# A nanobody against the antirestriction protein ArdR

Let us begin with a glutamate. It sat on a loop of our target, the bacterial antirestriction protein ArdR, where it met the backbone of a nanobody's first binding loop. Every structure and outcome here came from a prediction, and nobody measured binding.

The target: MTNAERASKWRSDNGYAGRGGVIVIFGGEVNGWVNELREPNHWRPGCIAVDESGREWQTRGGNAADGAVYWEPVKMAA

The starting nanobody: QVQLQESGGGLVQAGGSLRLSCAASGNTFSIRTMGWYRQAPGKEREFVAAIRSASNIYYADSVKGRFTISRDNAKNTVYLQMNSLKPEDTAVYYCASGALMYWGQGTQVTVSS

This is the structural model for those sequences.
């Protein structure tokens, strides 16, 4: 199951379809929804954020204790 | 609430150097990371460099050793020193806050062979 599929299923199951924002995934598990990307230090490195169009970003840098340093775009819609 | 303004782009020959600046103004209290991203025609926007502190600096593999990001907190300004420029570096360069909420308008960098 792709991250976009996980995010879409979670939105459908939890009433978040059409609400925008991003679904945050770590280790193949949905950790929740936020209304927009936030400073990356709120997450450990390796989290994936997925929006409703299927764009994806990944947290990079830093460590789990201090949080990540930046978001890297890893899948963008054309 | 936050405005980012890039400057320093231009036309330069391969092997040359440019220094980009990104001045931040407005309510910058919550901004921790600043970064540079770039987009070449027909390509997706890609990460270039990011800085949170002197010990938290990261670069894309394609620019390591050639580009240096730095930050002057007193001026709320982030810099990108670009050395040994290649035609592949041709792109619009954007600065962005760490949340990717605030972006500058972009500055064109063109590297001729």

Numbering runs sequentially along each chain, without an antibody scheme. That glutamate was target E39, hydrogen-bonded to the backbone of binder R32 and T33 in CDR1. CDR2 covered target V69 and Y70, while CDR3 lay against target E36, L37, R38 and W71. From the binder's framework, Y37, E44 and F47 reached the target stretch from Y70 to M76.

Each candidate was made from the running best and compared with it.

## The V69 strand and its surroundings

The first candidate combined T to Y at position 33 in CDR1 with R to A at position 52 in CDR2. The calculation strongly disfavored it. Both original residues had touched target V69 and hydrogen-bonded to target backbone, T33 at V69 and R52 at A68. No reliable pose emerged, perhaps because tyrosine crowded the strand or alanine could not reach it.

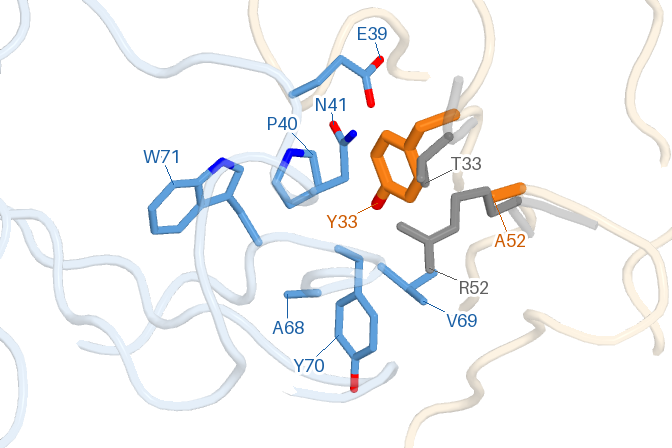
T to Y at position 33 and R to A at position 52, overlaid on the earlier pose, with old side chains gray, new ones orange and target residues, including E39, A68 and V69, blue. The close-ups each come from a single predicted structure, whose polar contacts are dashed; the text counts only contacts that most of the models share.

Next came R to W at position 52 with G to Q at position 98 in CDR3, a pair that was heavily disfavored. Binder G98 had only grazed target R38, E39, P40 and W71. The nanobody could not be placed confidently; glutamine may have lacked room, or tryptophan's rigid ring may have missed the arginine's bond to target A68.

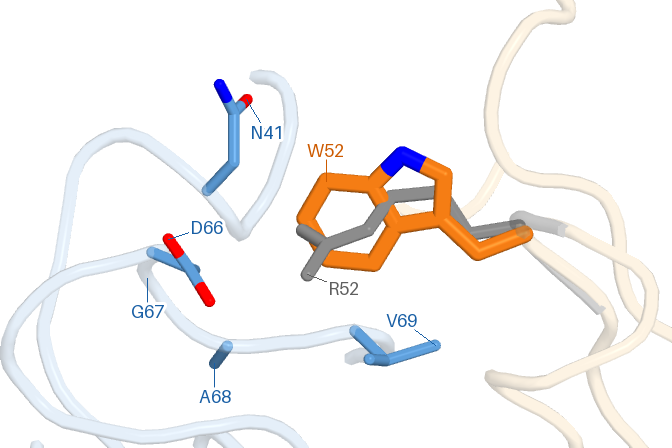
R to W at position 52, laid onto the earlier pose near target G67, A68 and V69.

With S to T at position 30 in CDR1 and Y to F at position 58 in CDR2, the calculation turned sharply against the design. Binder S30 had merely brushed target E39, whereas Y58 had rested on target G61, V69 and Y70 and hydrogen-bonded to the backbone of G62. The pose became uncertain. Losing the tyrosine hydroxyl was a plausible cause, though it was not tested alone.

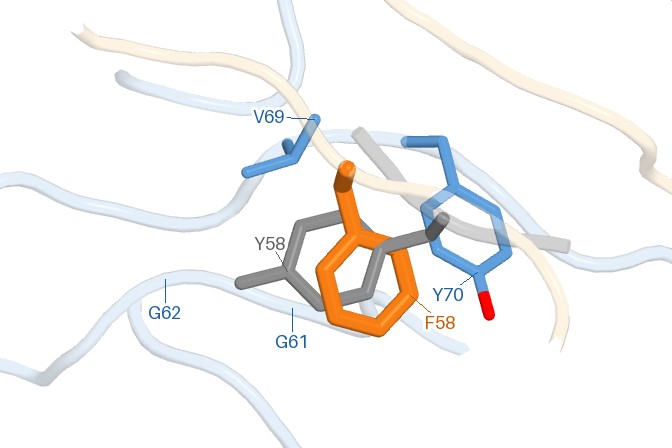
Y to F at position 58, beside target G61, G62, V69 and Y70.

## Around W71 and the E39 loop

Within CDR3, G to N at position 98 and L to T at position 100 were together strongly disfavored. Binder L100 had nestled against target L37 and W71, a natural setting for a hydrophobic side chain. With no dependable pose, we could only infer that the shorter, more polar threonine covered this patch poorly, or that asparagine disturbed the loop.

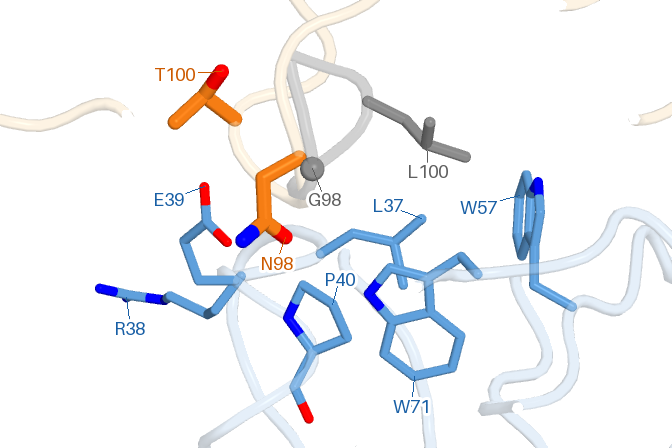
G to N at position 98 and L to T at position 100, superimposed on the earlier pose by target L37, E39 and W71.

Another candidate carried R to Y at position 32 and Y to T at position 58. It was disfavored by a wide margin. Binder R32 had laid a positive side chain against the negative target E39. Tyrosine removed that charge, while threonine at 58 gave up the ring against target V69 and Y70. Either loss might explain why no clear pose formed.

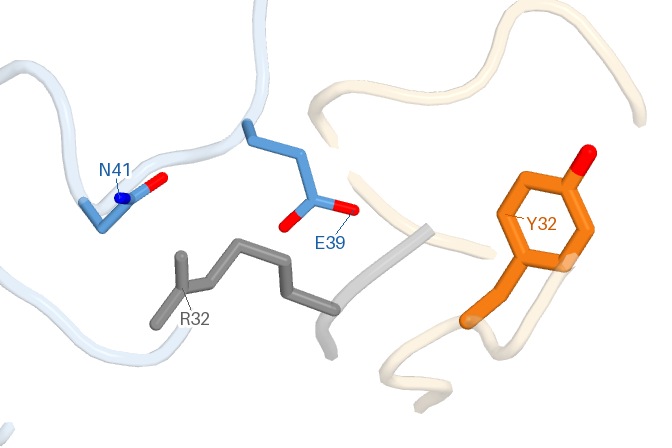
R to Y at position 32, set on the earlier pose beside target E39 and N41.

The calculation met N to F at position 56 in CDR2, paired with L to F at position 100, with strong disfavor. Binder N56 had leaned on target V69, and L100 on target L37 and W71. Hydrophobic partners might seem to invite phenylalanine, but the pose was unresolved, suggesting that at least one ring was the wrong shape.

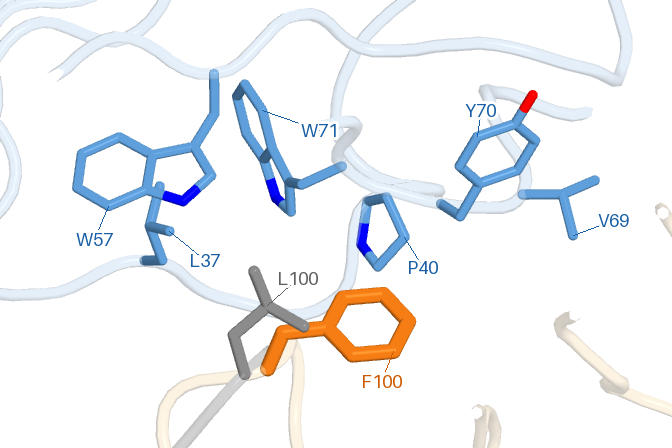
L to F at position 100, among target L37, W57 and W71.

R to H at position 32 and G to I at position 98 came next, and the candidate fell far behind the running best. Its placement was unreliable. Histidine, shorter than arginine and mostly neutral, may have suited target E39 less well, and branched isoleucine may have crowded the spot where glycine had skimmed the target loop.

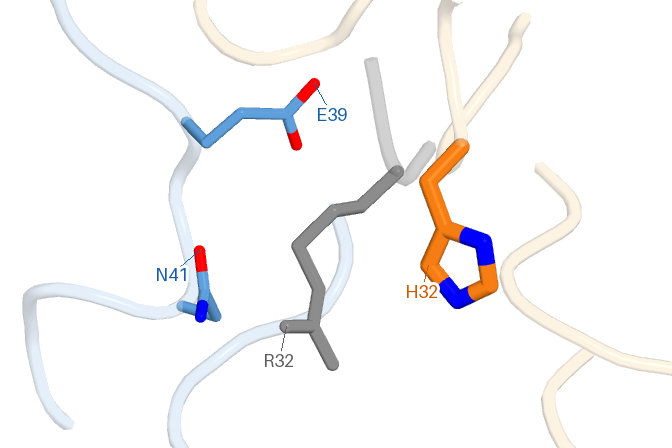
R to H at position 32, overlaid on the earlier pose with target E39 and N41.

## From E39 across to G62

When R to H at position 32 was joined by R to Y at position 52, the result was heavily disfavored. The arginines had lain against target E39 and V69, respectively, and no trustworthy pose survived their replacement. Rings probably made poor substitutes for long, flexible, charged side chains, although the two effects could not be separated.

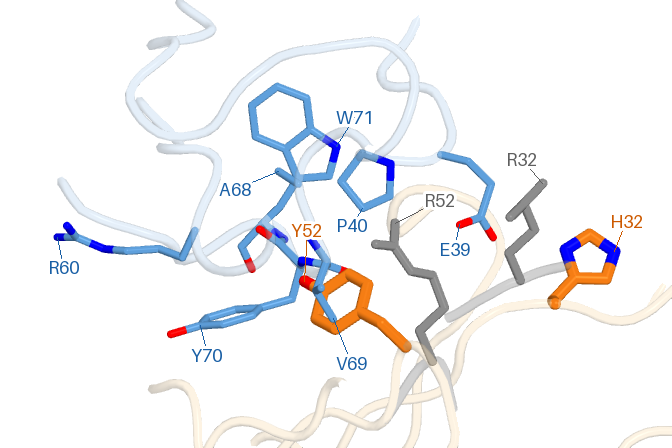
R to H at position 32 and R to Y at position 52, laid onto the earlier pose near target E39, A68 and V69.

Y to E at position 58 was tried alone, and the calculation strongly disfavored it. This single replacement left the pose in doubt. Glutamate offered no ring to cover target G61, V69 and Y70, and no hydroxyl for the backbone of G62, so the tyrosine probably served as an anchor. The starting nanobody was still the running best.

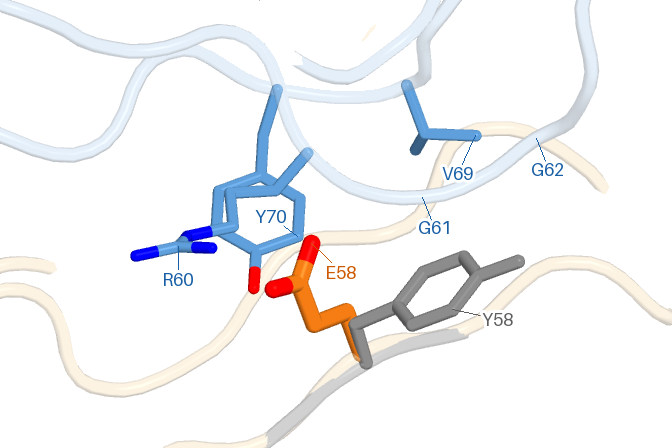
Y to E at position 58, superimposed on the earlier pose by target G61, G62, V69 and Y70.

## The neighborhood of R38 and E39

The following candidate made two CDR1 replacements, R to K at position 32 and T to S at position 33. It was favored by the calculation. Both residues kept their backbone hydrogen bonds to target E39, and binder K32 still lay against that glutamate. Binder S33 retained the bond to the backbone of target V69 but, lacking threonine's methyl group, stopped packing there. These contacts did not explain the gain. Both replacements entered the running best.

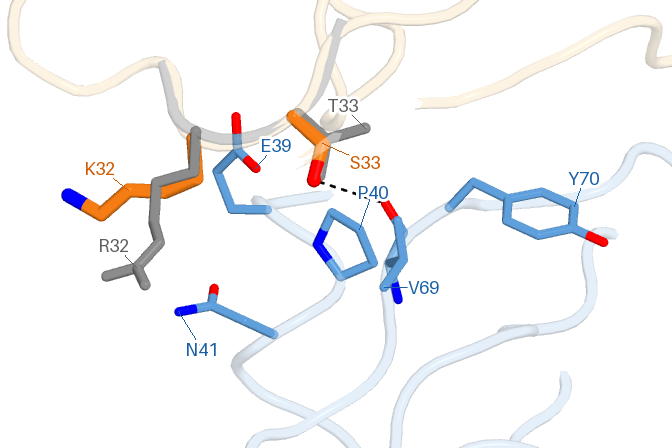
R to K at position 32 and T to S at position 33, with target E39 and V69.

In CDR3, the calculation then weighed A to S at position 99 and favored it. Serine rested against target R38 just as alanine had. A small polar group may have been more comfortable beside that charged residue, but no new hydrogen bond appeared. Binder S99 was carried forward.

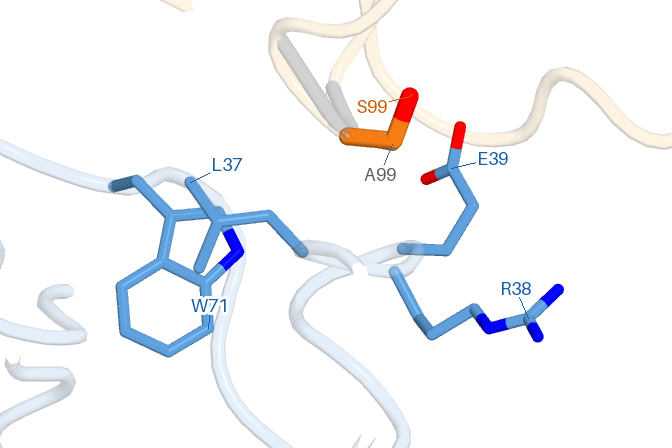
A to S at position 99, near target L37, R38 and E39.

S to M at position 33, together with R to M at position 52, was strongly disfavored. In the running best, binder S33 had bonded to the backbone of target V69, and R52 to that of target G67 and A68. Methionine side chains cannot donate hydrogen bonds, which may be why no convincing pose was found.

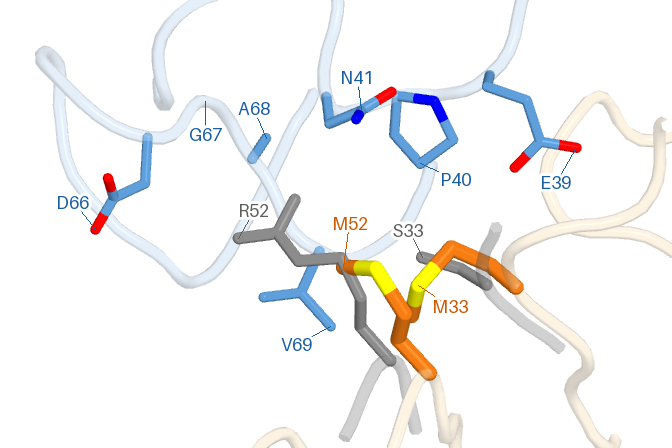
S to M at position 33 and R to M at position 52, beside target E39, G67, A68 and V69.

On its own, K to Q at position 32 was disfavored. Glutamine preserved both the backbone hydrogen bond and the packing with target E39. Since the contacts stayed while the positive charge went, the likeliest explanation was a lost attraction to the glutamate. The lysine stayed.

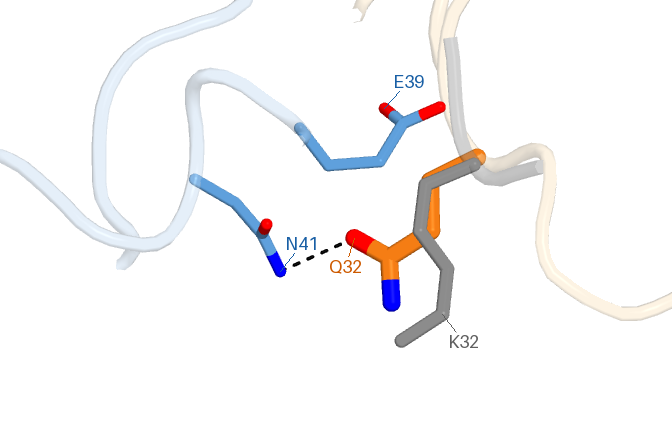
K to Q at position 32, next to target E39 and N41.

Then came K to R at position 32 with S to I at position 99, which the calculation disfavored heavily. Arginine kept lysine's contacts with target E39. Binder I99, however, lay against target E39 instead of R38. Although binder S33 gained packing on target V69, L100 lost target L37 and M101 lost target E36. The bulkier isoleucine may have displaced CDR3, but its effect was not isolated.

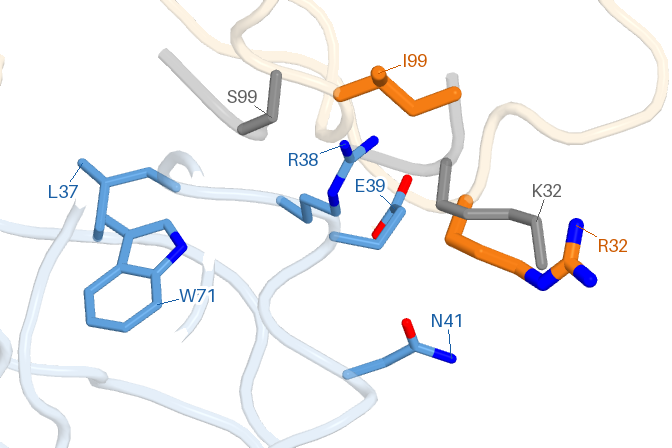
K to R at position 32 and S to I at position 99, around target L37, R38 and E39.

A candidate with G to D at position 98 and S to Q at position 99 was disfavored by a large margin. Binder D98 gained a backbone-to-backbone hydrogen bond with target E39 and touched P40, and binder M101 reached target L37. But Q99 scarcely met target R38, K32 no longer lay against E39, and both K32 and S33 lost their backbone bonds to it. CDR3's new contacts apparently came at CDR1's expense.

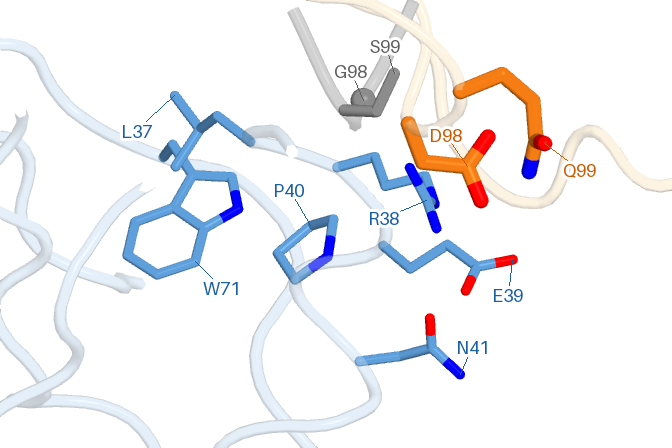
G to D at position 98 and S to Q at position 99, with target R38, E39 and P40.

## The L37 patch and the E36 edge

S to V at position 33 was combined with L to E at position 100, and the calculation came down strongly against the pair. No secure pose remained. Valine lacked the hydroxyl to bond with the backbone of target V69, and glutamate brought a charge to the hydrophobic patch of target L37 and W71. Either mismatch could have been responsible.

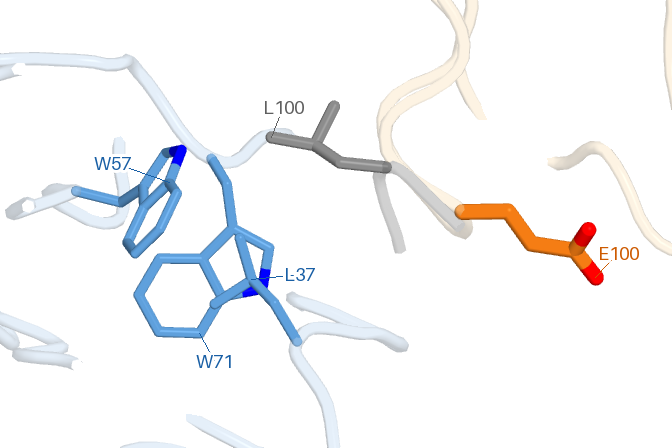
L to E at position 100, facing target L37, W57 and W71.

S to D at position 53 in CDR2 came with M to A at position 101 in CDR3. The calculation favored this candidate. Binder position 53 made no lasting target contact before or after, and alanine gave up methionine's packing against target E36. The contacts therefore offered no explanation, and neither replacement could take sole credit. Both were kept.

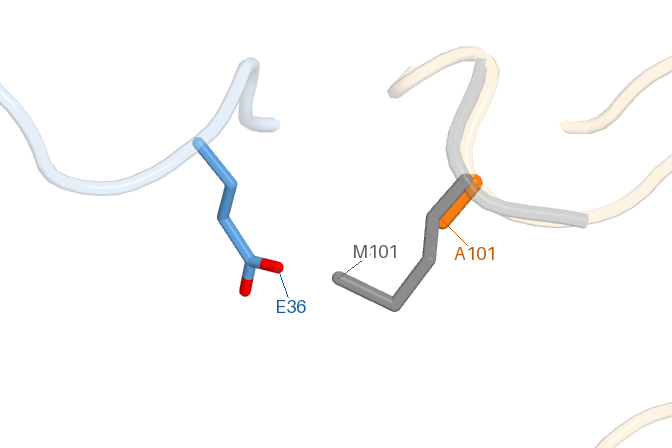
M to A at position 101, shown with target E36.

## The whole interface

That candidate was the best overall: QVQLQESGGGLVQAGGSLRLSCAASGNTFSIKSMGWYRQAPGKEREFVAAIRDASNIYYADSVKGRFTISRDNAKNTVYLQMNSLKPEDTAVYYCASGSLAYWGQGTQVTVSS

It differed from the start at binder K32, S33, D53, S99 and A101. The calculation favored it strongly over the starting nanobody, although confidence in its predicted interface was only moderate.

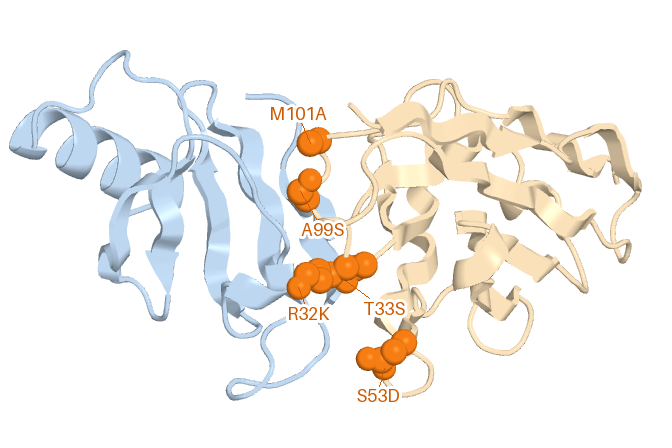
The final complex, with the target pale blue, the binder pale orange and side chains that differ from the start as orange spheres.

So what did ArdR want from a binder? At target E39, the predictions favored intact backbone hydrogen bonds from CDR1 and a positive side chain at binder position 32. Along target G67 to V69, they favored designs with a small hydroxyl-bearing residue at binder position 33 and arginine at 52. Binder Y58 supplied a ring and a hydrogen bond near target Y70 and G62, while binder L100 covered target L37 and W71. Beside it, the favored CDR3 stayed small, with glycine at 98 and serine at 99. Binder Y37, E44, F47 and A50 also made contact but were never varied.

The predictions argued against designs that added bulk at binder positions 33, 56, 98 or 99, removed the arginine at 52, or put an acid at 58 or 100. Much of that evidence came from paired replacements, so the clearest computed preferences were the isolated ones: lysine over glutamine at 32, tyrosine over glutamate at 58, and serine over alanine at 99.